Target, a membrane lipoprotein lipid attachment site-containing protein from Sphingomonadaceae: MRIILIFVAMLALSGCSGQETVSIPLDRSGGFRDGYLVQVNRGGTVKWNGQKLDDAEFKTYVRQYAALPEGAGRLWVEFEPQAPSDRALFVRKQIVESGLCQQQRCVEGEWGAKRPVVN

Starting minibinder: NPLPSMSPPSEDELLRRYRRAMRIYRRRRRRLRRRAARGSAGSAAALARAEARLERARQRIFREFGDPLRRLRAQ

Computed backbone of the complex, before any changes:
Amino acid sequence: MRIILIFVAMLALSGCSGQETVSIPLDRSGGFRDGYLVQVNRGGTVKWNGQKLDDAEFKTYVRQYAALPEGAGRLWVEFEPQAPSDRALFVRKQIVESGLCQQQRCVEGEWGAKRPVVN
Amino acid sequence: NPLPSMSPPSEDELLRRYRRAMRIYRRRRRRLRRRAARGSAGSAAALARAEARLERARQRIFREFGDPLRRLRAQ
């Protein structure tokens, strides 16, 4: 009886951690953008180097970018203030799940930052 | 319209990216040095942070373009 109550309590605590957080390292160097840019506006629209993509297209592009060898540059992502949190989560998850961040090729920038582009 | 495909950068493309990134870095370095010489760089802590950012940018250039270029040429 006490063992069953402990298991129920542990399951309830697991349920309370249902909010998922995903983070992408912020740029700490400043200066230039060394790769492609993903922007998510306050309407939840995703743009890839200024081109609007639907979710299936975005997933394909992220996977293709992650498959490129070293020298292709990082994937930059910027979120407009007040971008929908579910859209920001979706975009960050796709970037992390692609393996880009394990490759140290993901980076988050400030919305609208003006950076010279080298790619 | 079909989605454009992505390809690995060529040796020439890596060299162009490296040279462009280094030009941007040298411009930033020159500007920071001028500000420091005029006494308009802010506090000593602010100057140290700016110098650290500049050094991280230089290291990033080698990581992203310099080292891959050298490895490609070694093949």

The site was mostly loops: target R28–F32, D34, L68–R74, Q104–R105 and P116–N119. Beside them lay target Y36 and W48 on strands and Y61, Q64 and Y65 on a helix. The binder met this surface with an N-terminal loop and two helices, and every edit below was to the binder. All structures and binding effects came from computation, not measurement.

## Mutant 1: R56K, E64Q

In helix 2, R56 lay against target R28 and hydrogen-bonded to its backbone, while E64 touched target R74 near the like-charged D34. Model output for the pair showed impaired binding, so the start remained the working design. K56 kept no steady contact, and Q64 only grazed the target. Lysine may have replaced arginine's contacts poorly, though neither edit was isolated.

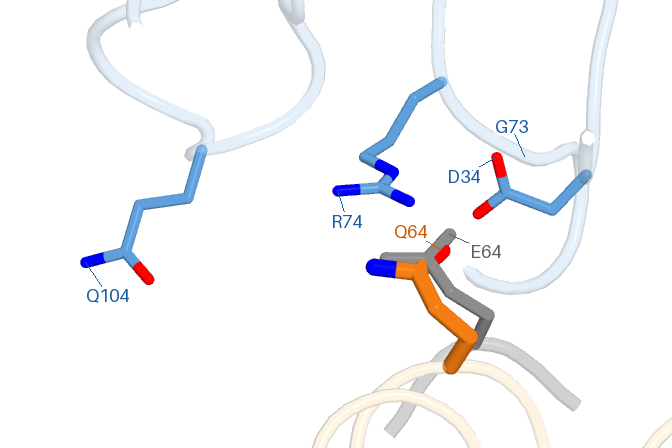
E64Q near target D34, G73, R74 and Q104, with the old side chain gray, the new one orange and target residues blue. In every panel, a dashed line is a polar contact in that particular model; some don't hold up in repeat predictions, and the text doesn't count them.

## Mutant 2: A21S, R71Y

A21 in helix 1 packed against target F32, and R71 in helix 2 formed a salt bridge with target E70. With these edits, the binder likely ranked far below the working design. No reliable pose emerged. A hydroxyl against an aromatic ring, the loss of a charge pair, or both could have been responsible.

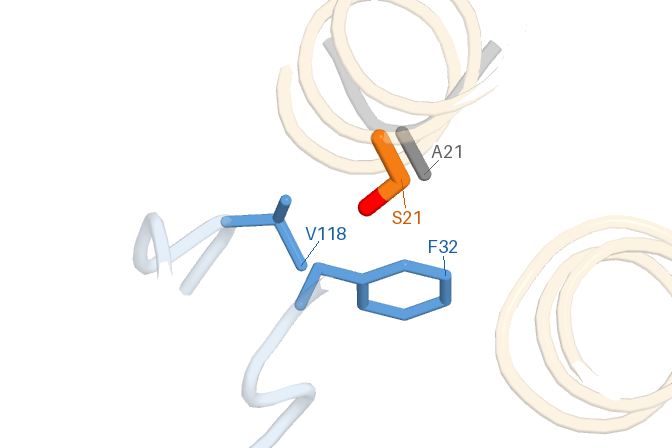
A21S overlaid on the earlier pose, near target F32 and V118.

## Mutant 3: A57E, E64Q

A57 in helix 2 barely reached target S29 and F32, and E64 sat near target D34. The pair was likely an improvement and became the working design. E57 lay along target S29, G31 and F32, hydrogen-bonding to S29 and the F32 backbone. Q64 hydrogen-bonded to target D34. Reaching the loop and replacing an acid–acid repulsion both plausibly helped, but the credit could not be divided.

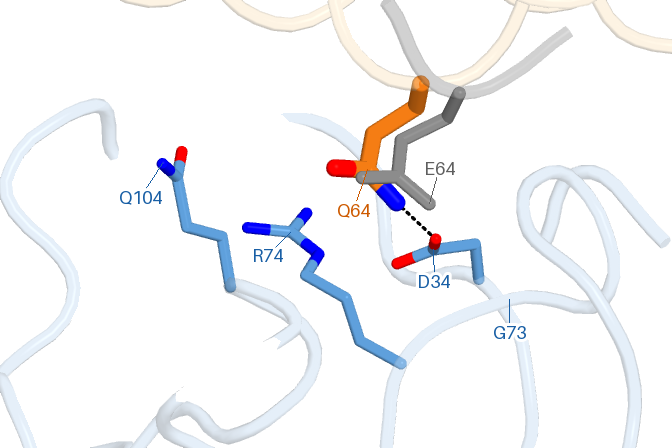
E64Q near target D34, G73, R74 and Q104.

## Mutant 4: M6L, R53E

M6 in the N-terminal loop touched target Y36 and L68, and R53 in helix 2 touched target S29. Model output showed essentially unaltered binding, and neither edit was kept. L6 shifted to target Y61, Q64 and Y65, with a backbone hydrogen bond to Q64, while E53 stayed against S29. This patch apparently accommodated either hydrophobic side chain.

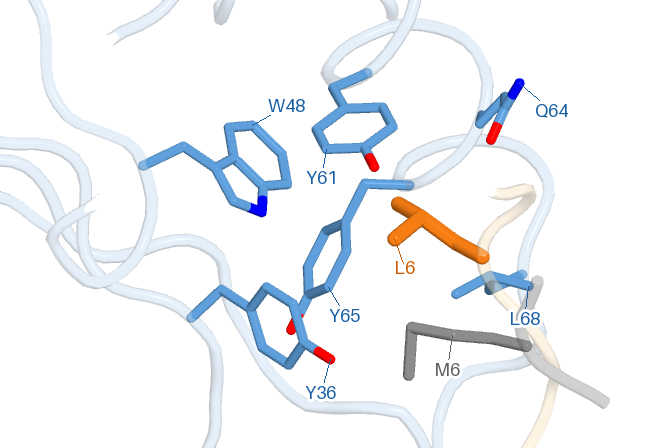
M6L, with the old binder overlaid on the new pose, near target Y36, W48, Y61, Q64, Y65 and L68.

## Mutant 5: R17Q

R17 in helix 1 hydrogen-bonded to the backbone of target G71 and A72 and rested against N119. With R17Q, the binder likely ranked far below the working design. Its placement became uncertain. Arginine's long reach and multiple donors probably suited the loop's carbonyls better than a shorter amide.

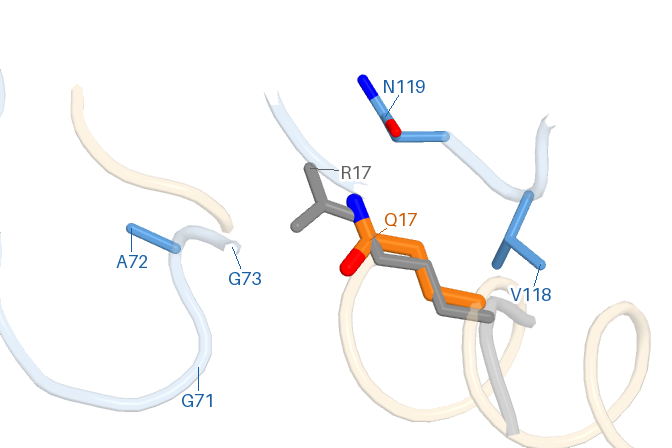
R17Q overlaid on the earlier pose, near target G71–G73, V118 and N119.

## Mutant 6: R17N, E57D

R17 bonded to the target's G71–A72 backbone, and E57 to target S29 and the F32 backbone. Shortening both was likely a setback. N17 touched target V118 and N119 without those bonds, and D57 only brushed S29 and G31. Both side chains seemed too short to reach their former partners.

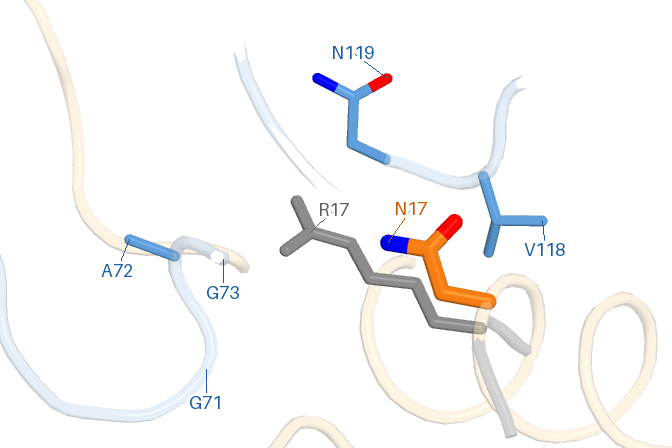
R17N near target G71–G73, V118 and N119.

## Mutant 7: R17N

Here R17, the link to the target's G71–A72 backbone, changed alone. Model output showed impaired binding. N17 again touched only target V118 and N119, and binder L14 lost target G71. This edit sufficed for a predicted loss, leaving the cost of E57D unclear. The contacts did not explain why asparagine fared less badly than glutamine.

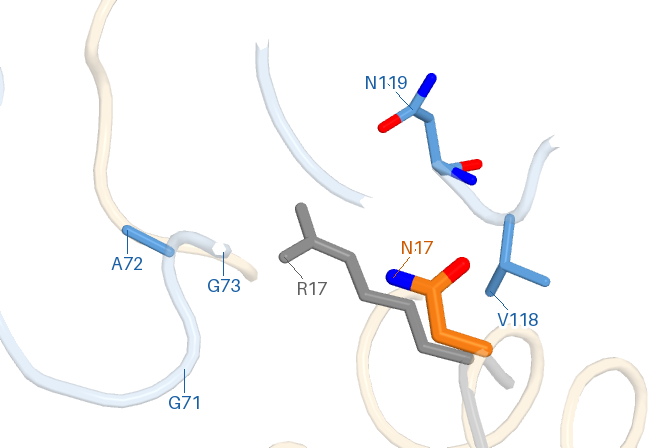
R17N beside target G71–G73, V118 and N119.

## Mutant 8: I61P, P68V

In helix 2, I61 packed against target F32, and P68 against target E70 and G71. With these edits, the binder likely ranked far below the working design. The model could not place it with confidence. Proline may have disrupted the helix, or branched valine may have fitted the target loop poorly.

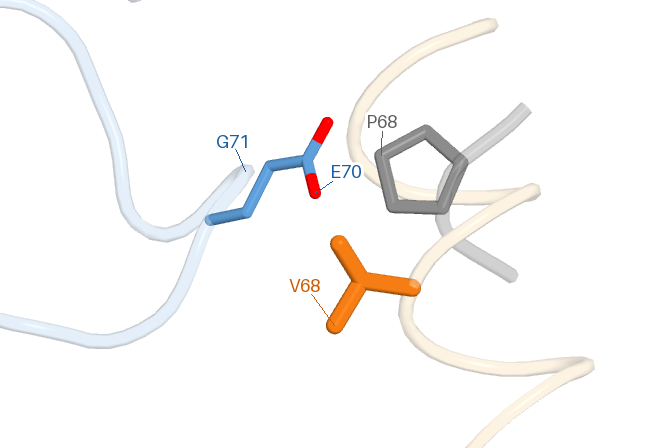
P68V near target E70 and G71.

## Mutant 9: R17G

R17 spanned the gap to target G71, A72 and N119. Removing its side chain was likely a large setback. No dependable pose remained. Glycine offered nothing to replace the guanidinium's hydrogen bonds and may also have loosened helix 1.

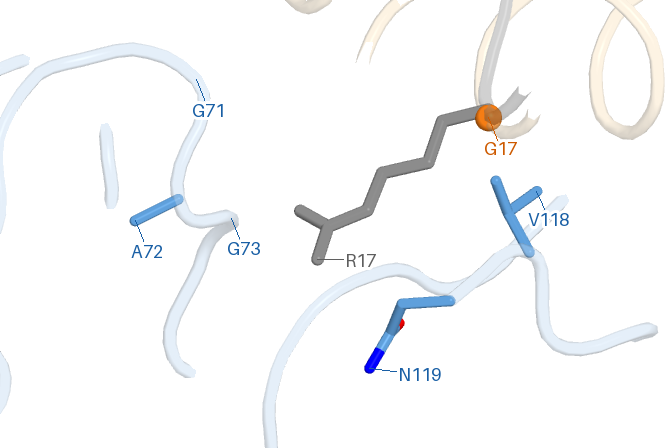
R17G overlaid on the earlier pose, near target G71–G73, V118 and N119.

## Mutant 10: L14F

L14 in helix 1 rested on target G71. Model output for L14F showed greatly impaired binding. The complex had no well-defined arrangement. Since glycine lets a partner approach its backbone closely, there may have been no room for a rigid ring.

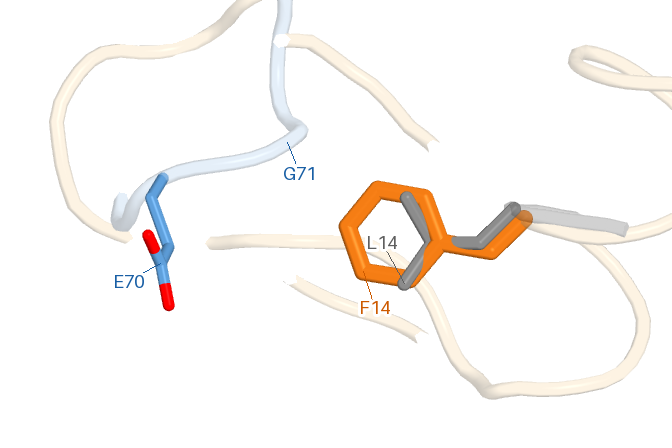
L14F overlaid on the earlier pose, near target E70 and G71.

## Mutant 11: R53E

R53 lay against target S29. With R53E alone, the binder likely ranked alongside the working design, which was retained. E53 scarcely touched S29, and binder R28 and R56 lost their backbone hydrogen bonds, while the N-terminal loop gained contact with target W48 and Y61. These shifts may have offset each other, and charge at position 53 seemed to matter little.

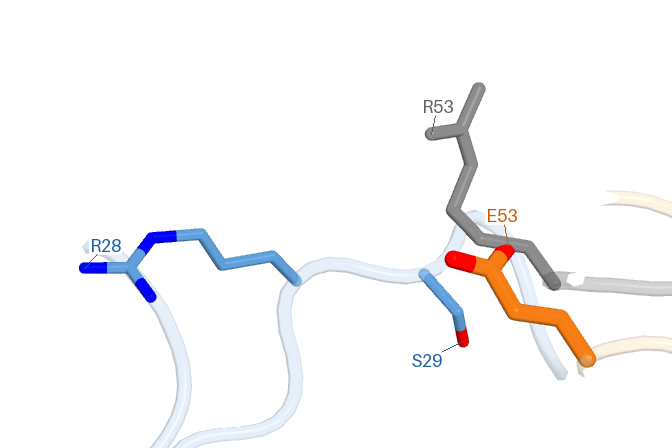
R53E near target R28 and S29.

## Mutant 12: R53H, E57L

R53 touched target S29, and E57 hydrogen-bonded to S29 and the F32 backbone. The pair was likely a large setback. H53 made only glancing contact, while L57 packed against target G31 and F32 without hydrogen bonds. Binder P9 and L14 also lost contacts with the G71–A72 loop. Given the tolerance of R53E, losing the carboxylate at 57 was the likelier cause, though unproven.

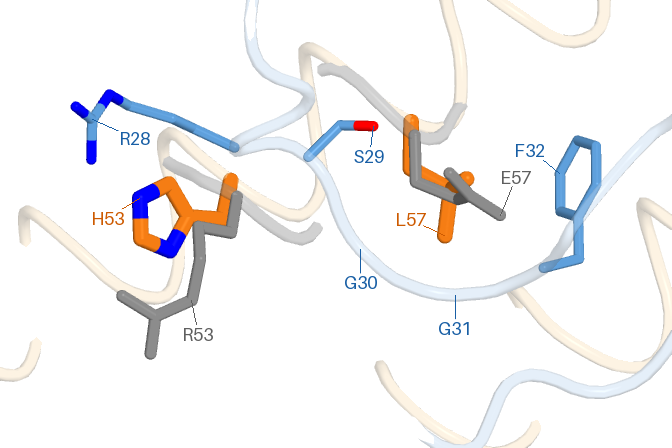
E57L and R53H near target R28–F32.

## Mutant 13: P9Y

P9 in the N-terminal loop sat against target G71 and A72. Model output for P9Y showed severely impaired binding. No convincing pose was found. Tyrosine may have crowded these small residues or removed useful proline rigidity.

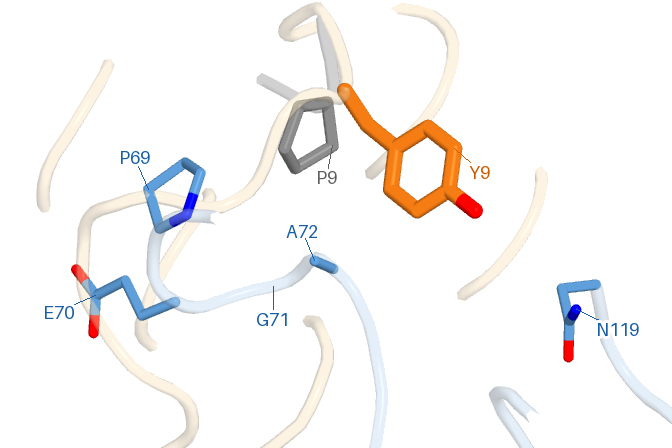
P9Y overlaid on the earlier pose, near target P69–A72 and N119.

## Mutant 14: L3R, R28M

L3 near the N-terminus touched target W48 and Y61. Binder R28, in helix 1, touched target G31 and hydrogen-bonded to the S29 backbone. With these edits, the binder likely ranked below the working design. R3 barely met Y61, and M28 kept G31 but lost the bond. Binder R56 also left target R28. Poorer aromatic packing and the missing donor could each have contributed.

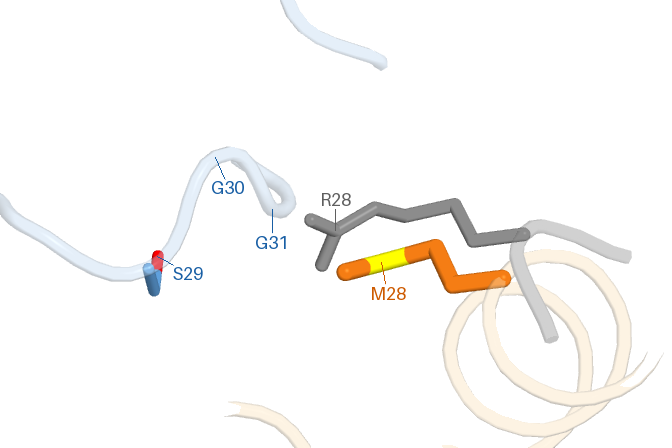
R28M near target S29–G31.

## Mutant 15: R56I

R56 hydrogen-bonded to the backbone of target R28, but also brought two positive charges together. R56I was likely an improvement and joined the working design. I56 packed against target R28 and S29. Its own backbone-directed bond was gone, as was the bond from E57 to S29. Nonpolar packing without repulsion apparently outweighed both losses, whereas the earlier lysine had kept the charge without steady contact.

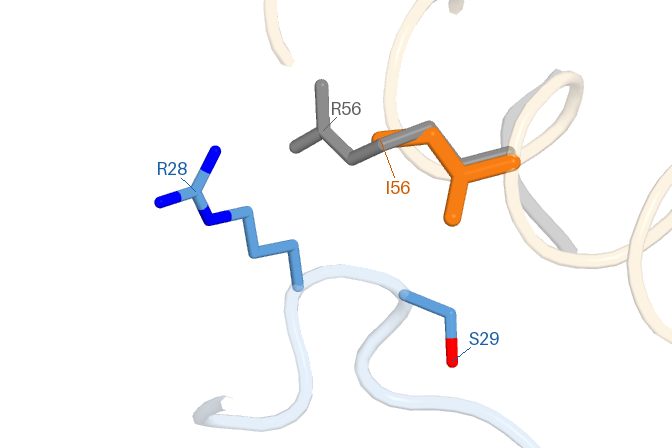
R56I near target R28 and S29.

## Mutant 16: I61V, P68A

I61 rested on target F32, and P68 on target E70 and G71. Model output for the pair showed greatly impaired binding. The binder had no trustworthy pose. Even these modest trims may have removed necessary packing, although the two positions were never tested apart.

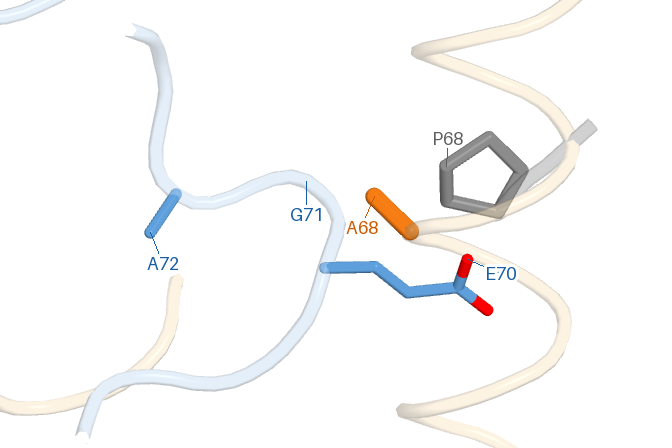
P68A overlaid on the earlier pose, near target E70–A72.

## Mutant 17: S5E, S7R

In the N-terminal loop, S5 grazed target Y36 and S7 grazed target L68. With these edits, the binder likely ranked alongside the working design, and neither was kept. E5 packed against Y36 and gained a backbone hydrogen bond to it, while R7 still hardly touched L68. Both positions were probably peripheral enough to accept charge.

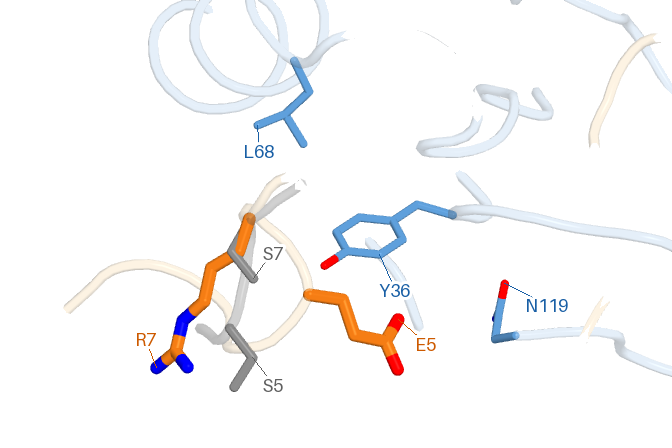
S5E and S7R near target Y36, L68 and N119.

## Mutant 18: L3P, R53E

L3 touched target Y61, and R53 touched target S29. The pair was likely a setback. P3 kept Y61 and E53 barely met S29, but binder I56 lost its packing and binder R28 its bond to the S29 backbone. Proline may have reshaped the loop, or R53E, neutral earlier, may have been less compatible with I56.

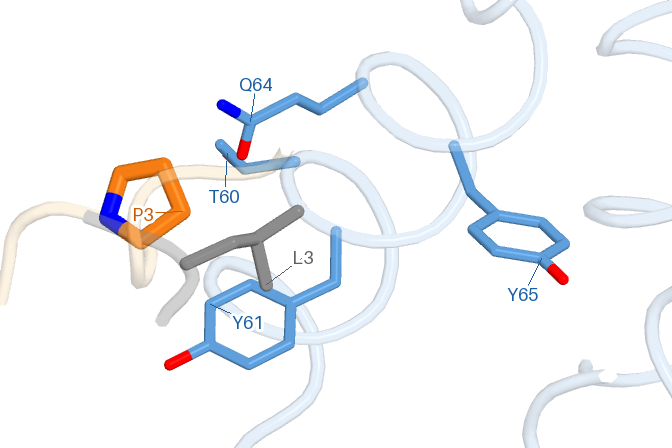
L3P near target T60, Y61, Q64 and Y65.

## What the target wants

The best design, mutant 15, carried R56I, A57E and E64Q and was predicted to bind far better than the start.

Final sequence: NPLPSMSPPSEDELLRRYRRAMRIYRRRRRRLRRRAARGSAGSAAALARAEARLEIERQRIFRQFGDPLRRLRAQ

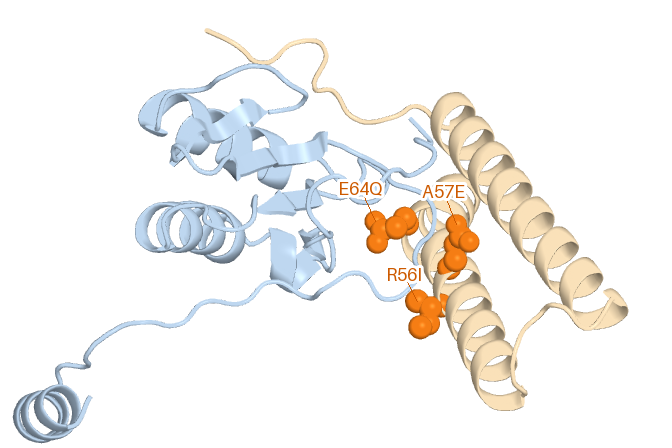
The final complex, with the target pale blue, the binder pale orange and side chains differing from the start as orange spheres.

The predictions favored arginine at binder position 17, reaching the target's G71 backbone, with P9 and L14 close against the same loop. They disfavored shorter residues at 17 and aromatic rings at 9 or 14. Beside target R28 and S29, they favored nonpolar isoleucine at 56 over a positive charge. Glutamate at 57, bonding to the target F32 backbone, and neutral glutamine at 64, near target D34, were favored as a pair.

On evidence from paired edits only, the predictions also favored keeping binder A21 and I61 against target F32, P68 and R71 at target E70, L3 on target Y61, and R28 at the target S29 backbone. Binder positions 5, 6, 7 and perhaps 53 looked more permissive, but the changes tried there brought no predicted gain.